The target was Immunity protein 30 from Marininema mesophilum.

Target sequence: MYLEIGWPDFFKRGNEMIDSMDLIKELKDISLLETEDQCIKFEEIFAELYKRDDAKEYLEDLLEVFDDDVEAEEVMWSLLHYIETMPLHLLYKKILFKIEYLLNNAEYWTETIHYRMLNDDEAREVYKILFDDSNDQTKSLVKDLLNKIKNEDAVRFESKVDYVLGE

Starting minibinder sequence: MKKEEIKKIFALLDIPFEKLIYELVEFVYMKINGKDDLSPADKIPVRKIFREVILELAEKDVSPKQIQEVVEKVLDKLED

This is the structural model for those sequences.
């Protein structure tokens, strides 16, 4: 480990930094964001994660923080913005890997991620490449999800969904 | 406003331009409040303001292209 001098940090314990996985476990514990203290802690953890460069190692666990029952929805967008700073290939590879979990446990946020993917030209191209290389189960789940989005707003999304699905 | 409507409104802009609007809201918040940086606690009202900005733009039927043009002009001035 490279020695870092003058590292003031709310997230140090003893002579080492709090593990990023422990920070993410706390995000999961407070994911309902029911109190101002929870919202402040959530933002404090993202402020710390932005200082680190190991987030890609924990992207699967970060995705599990999304909570459809969240109260302060606007604060949960800090998680969404954070993961969208990652290379899109890595982000969508992990989302596709976890698609069944995400649809079962965070359908609202999974749909939000996919609306944003469909509306962004670069994101849509990256996603299509990864979708085309996915197994049949993943393709079936994604097809159901994207067709739901198409049915909700065909004017905006029909051609974009059909493009991703190869239809 | 229902969650489903909010989701669709946030999808009006692609990822890079929505991020630019958010960063503009942060910057303006800092300037109005005389701050050089935002604490984590400051992000909470910033997030609330950002949500209201997006909802207001959607209510006024401002096109995504118009929003993009405004944000680009403001950011060009602020990057100096």

Every structure here was computed rather than measured, as was every gain or loss in binding.

The first candidate, A11E in helix 1, was predicted to bind more loosely than the starting design, which remained the incumbent. The alanine had rested against target Y115, its backbone hydrogen-bonded to target N119. With glutamate, no reliable binding position emerged, so a longer, charged side chain probably fit this spot poorly.

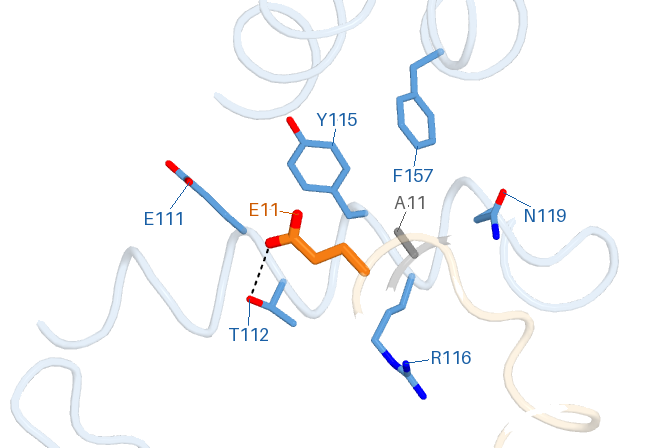
A11E near target Y115 and N119, with the old side chain gray, the new one orange and target residues blue. Dashes in these pictures mark polar contacts in a single prediction; only those that persist from model to model count as bonds in the text.

With K3R and K8R in helix 1 and I15P in helix 2, the complex was expected to form far more readily, and this became the incumbent. Binder R3 kept lysine's hydrogen bond to the backbone of target D68 and added a salt bridge to target E73, a reach that suits arginine's broad charged tip. Binder R8 let go of target Y115, while binder P15 lay against target R116 and D120 instead of E84 and D120. The unchanged binder K19 gained a salt bridge to target E84. No single replacement could be credited.

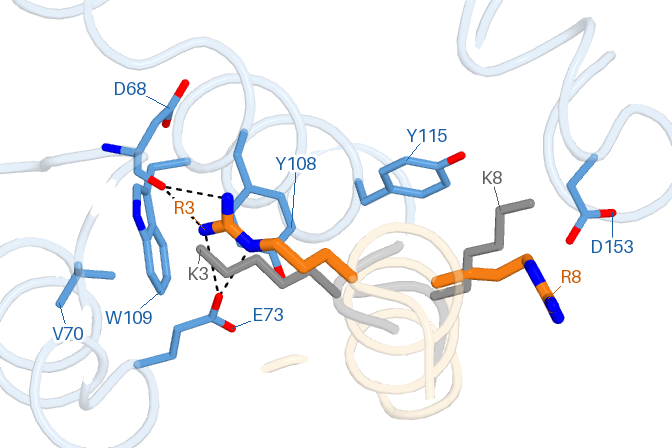
K3R and K8R with target D68, E73, Y108 and Y115.

Modelled engagement of the target waned sharply with I6Y in helix 1, and the incumbent stayed. Isoleucine had only grazed target Y108, and tyrosine merely brushed target E73, W77 and Y108. Binder K19 lost its bridge to target E84, but the local contacts did little to explain so large a drop.

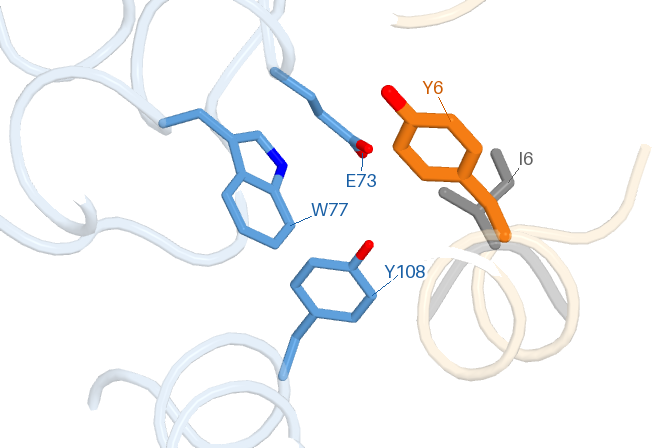
I6Y with target E73, W77 and Y108.

Together, F10R in helix 1 and E18D in helix 2 greatly reduced predicted binding and were dropped. Binder position 10 left target W77 for Y108, Y115 and a salt bridge with E111, while the shorter binder D18 still reached target H81 and R116. The binder shifted, and its R3 lost target D68 and E73. Arginine may have pulled the helix toward new partners, though its effect was not isolated.

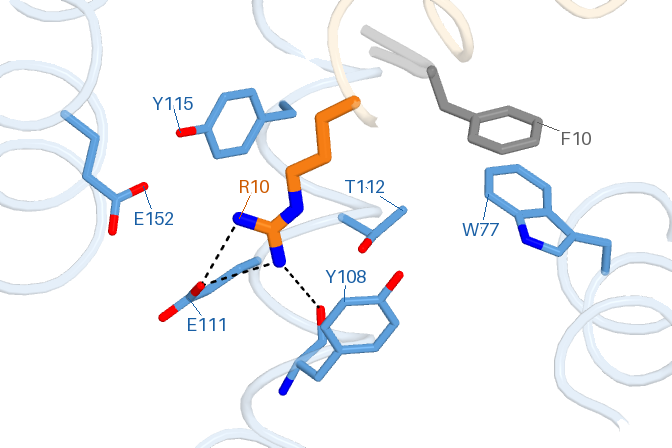
F10R with target W77, Y108, E111 and Y115.

A candidate carrying E18Y in helix 2, L38Y in a loop and P40H in helix 3 was predicted to bind far more loosely and was set aside. It could not be placed on the target with confidence. In the incumbent, E18 had bonded to target H81 and R116, P40 had leaned on target W7, E43 and E44, and L38 had no lasting partner. Disturbing either of the first two plausibly hurt.

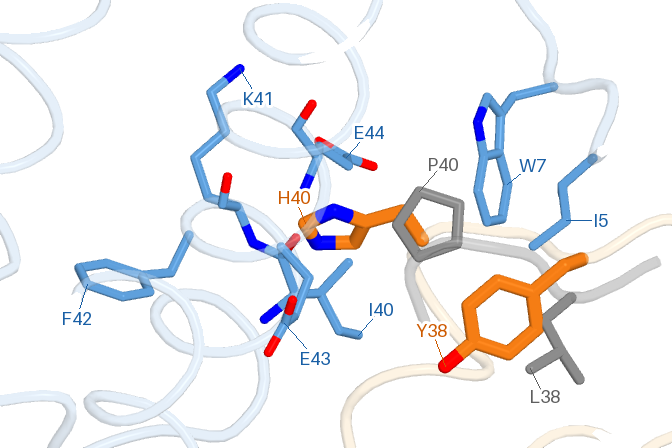
P40H and L38Y, laid onto the earlier design's pose, near target W7, E43 and E44.

After R47Y in helix 3, the complex was expected to form far less readily, so the incumbent held. Arginine had stretched along target E74, W77, S78 and H81, hydrogen-bonding to the last two. The tyrosine variant found no convincing fit, suggesting that a rigid, neutral ring could not stand in for a flexible, positive chain beside this acidic surface.

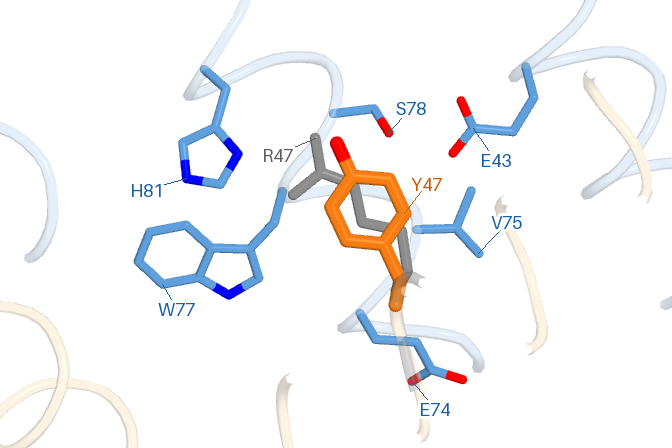
R47Y with target E74, W77, S78 and H81.

Computed engagement fell steeply with E4S in helix 1, K19Y in helix 2 and S39P in a loop, and the set was discarded. Binder E4 had sat near the like-charged target E111 and E152, binder K19 had paired with target E84, and binder S39 had skimmed target W7. Any relief of repulsion was apparently outweighed, but without a dependable structure the cause stayed unclear.

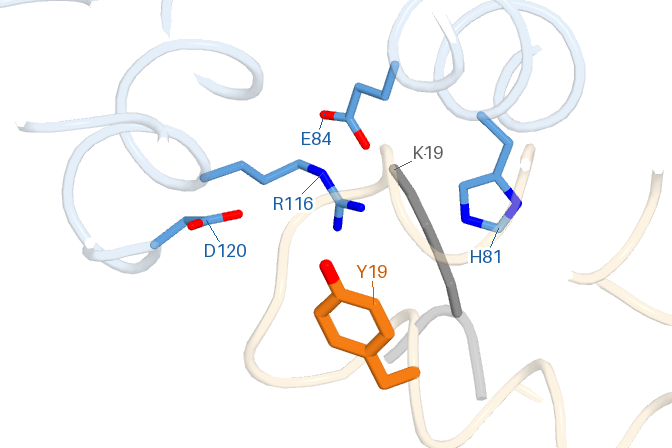
K19Y, laid onto the earlier design's pose, near target H81, E84 and R116.

The helix 2 replacements E18Y, Y22A and F27L strongly reduced predicted binding, leaving the incumbent in place. No trustworthy complex emerged. The candidate gave up the acid that paired with target R116 and a ring that lay against target H81. Binder F27 had no regular target contact, so any effect there may have come through the binder's own fold.

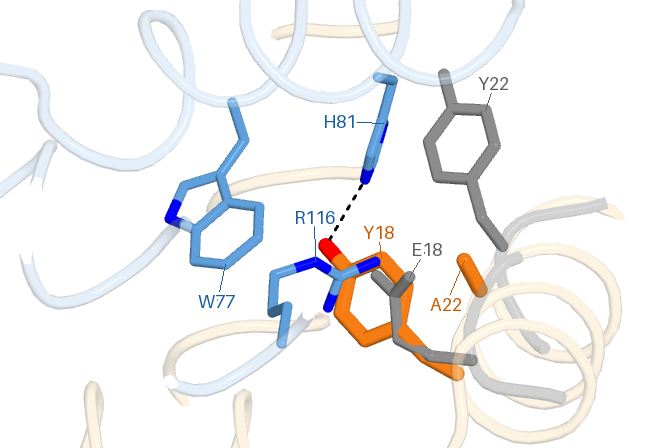
E18Y and Y22A with target W77, H81 and R116.

The candidate combining I6Y and F10R in helix 1 with R47K in helix 3 was predicted to bind more tightly and became the incumbent. All three side chains converged on target E74: binder Y6 hydrogen-bonded to it, binder R10 formed a salt bridge while staying on target W77, and binder K47 bonded to its backbone. Lysine also kept arginine's bond to target S78, though not to H81. Both helix 1 replacements had appeared in much weaker predictions, so their value seemed to depend on their neighbors.

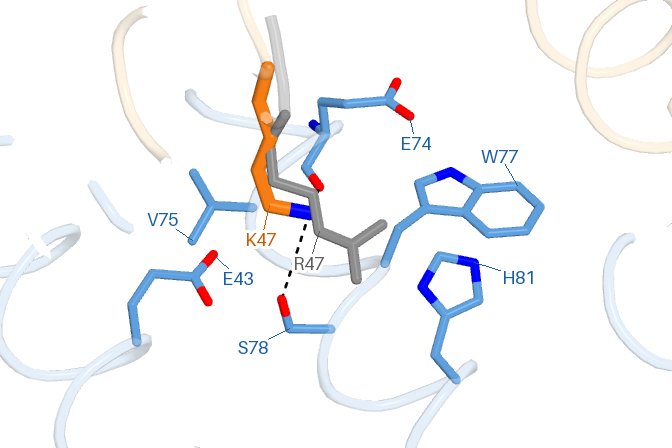
R47K with target E74, V75, S78 and H81.

With K7Y, E18F and P40Y, one in each of the first three helices, the complex was expected to form much less readily, and none was kept. The candidate had no credible placement. Aromatic rings could not reproduce the salt bridges from binder K7 to target E111 and from binder E18 to target R116. Tyrosine may also have been too bulky where proline had met target E43 and E44.

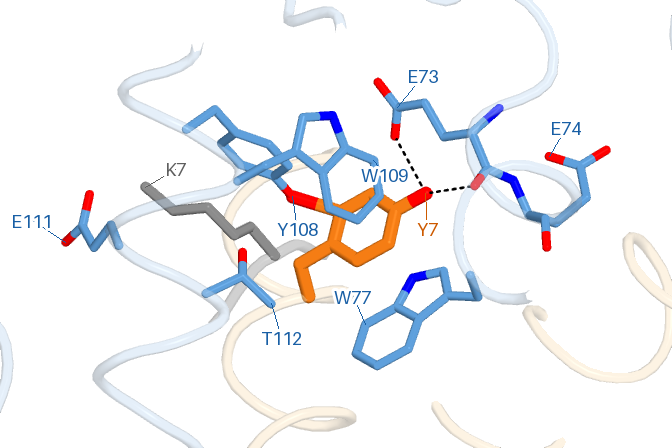
K7Y with target Y108, E111 and T112.

Modelled engagement weakened greatly with R10G in helix 1, K19L in helix 2 and I44R in helix 3, and the incumbent stood. Binder R44 kept isoleucine's contact with target C39 and added salt bridges to target E36 and E74. Glycine, however, surrendered arginine's hold on target E74 and W77 and may have loosened the helix, while binder Y6 lost its hydrogen bond. Binder position 19 had no steady partner before or after.

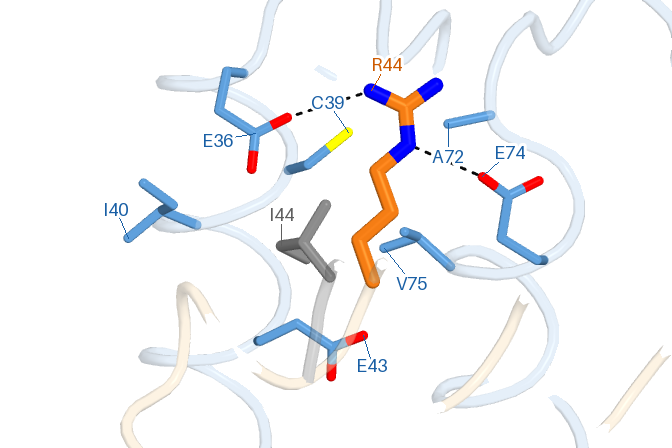
I44R with target E36, C39, E74 and V75.

L12A in helix 1 and I44V in helix 3 boosted predicted binding, and both were carried forward. Leucine had pressed on target R156 and F157; alanine kept the former and made a backbone hydrogen bond to target N119. Valine touched target I40 as well as C39. Smaller side chains perhaps let the helices settle closer, though neither was tested alone.

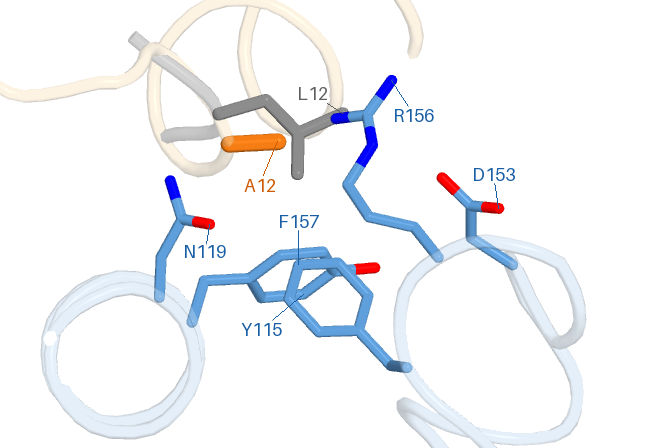
L12A with target N119, R156 and F157.

A candidate with R3V and R10I in helix 1 and K47A in helix 3 was predicted to bind much more loosely and was dropped. Valine lost arginine's contacts with target D68, E73 and Y108. Isoleucine stayed on target W77 but could not bridge to E74, and alanine no longer reached target E43, V75 or S78. Removing three positive charges from a face opposite acidic residues likely explained the decline.

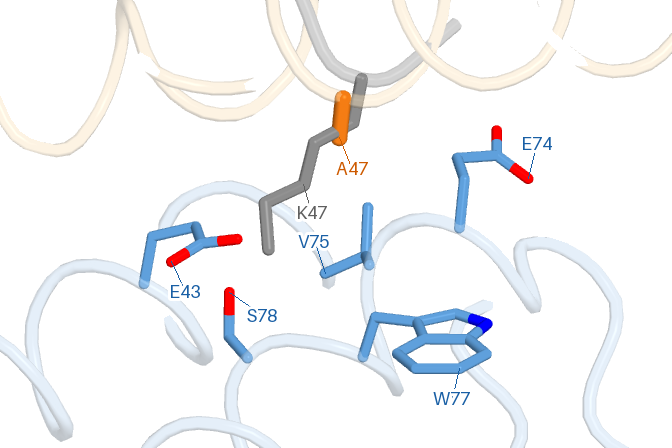
K47A with target E43, E74, V75 and S78.

With K19Y alone in helix 2, the complex was expected to form more readily, giving a new incumbent. The lysine by now had no consistent partner, whereas tyrosine lay against target H81 and hydrogen-bonded to target E84, a good use of a ring with a polar tip. Binder Y6 and R10 lost their polar bonds to target E74, though Y6 gained packing against it and target W77. The earlier drop involving K19Y may therefore have reflected its companions or the different background.

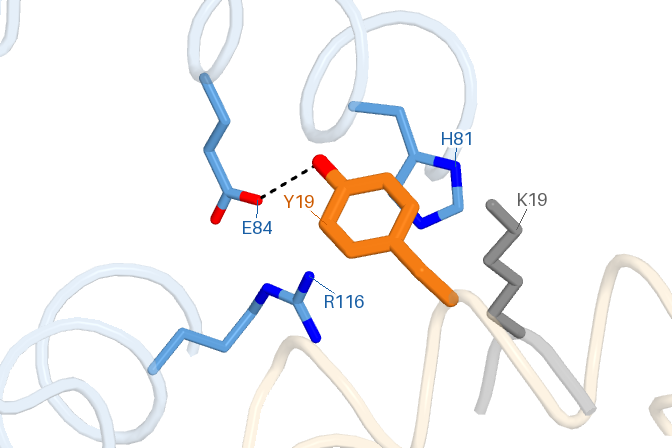
K19Y with target H81, E84 and R116.

Computed engagement waned markedly with Y6F and R10K in helix 1 and E18L in helix 2, so the incumbent remained. Binder F6 kept target E73 and W77 but lost E74, and binder K10 still met target W77. Leucine lost all of glutamate's contacts, with target W77, H81 and R116, making it the likeliest cause, though an unproven one.

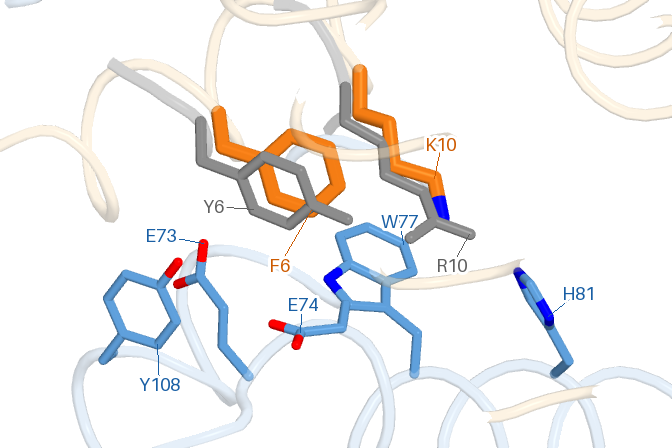
Y6F and R10K with target E73, E74 and W77.

The best design overall carried K3R, I6Y, K8R, F10R, L12A, I15P, K19Y, I44V and R47K. It had a confidently modelled interface and was predicted to bind far better than the start.

Final sequence: MKREEYKRIRAALDPPFEYLIYELVEFVYMKINGKDDLSPADKVPVKKIFREVILELAEKDVSPKQIQEVVEKVLDKLED

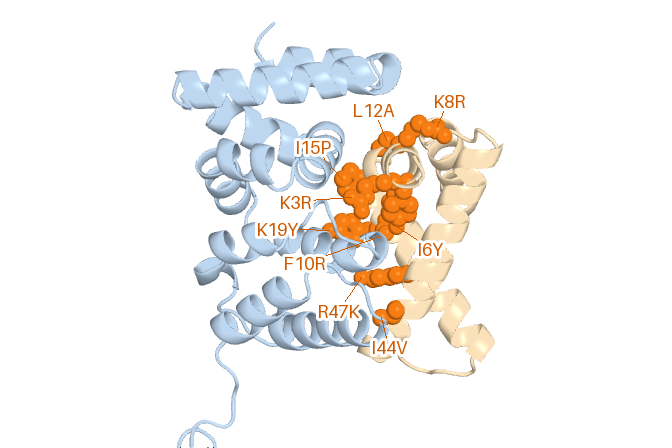
The final complex, with the target pale blue, the binder pale orange and side chains that differ from the start as orange spheres.

For this target, the predictions favored long, positive side chains facing its acidic residues: arginine at binder position 3 for target E73 and the D68 backbone, lysine at 7 for target E111 and E152, and lysine or arginine at 47 for target E74 and S78. Binder K48 and R51 added bridges to the same patch. Binder position 18 called for the opposite charge, a glutamate linking target H81 and R116. Every candidate that replaced it fared far worse, although always alongside other changes.

Around these anchors, the predictions favored alanine at binder position 11 near target Y115 and tyrosine at 19 by target H81 and E84. Binder A12 and V44 were favored as a pair, and binder Y6 and R10, beside target W77, only together with K47. The things to avoid were an acid at binder position 11, tyrosine at 47 and, less certainly, rings in place of proline at 40 or uncharged replacements for the salt-bridging residues at 3, 7 and 18.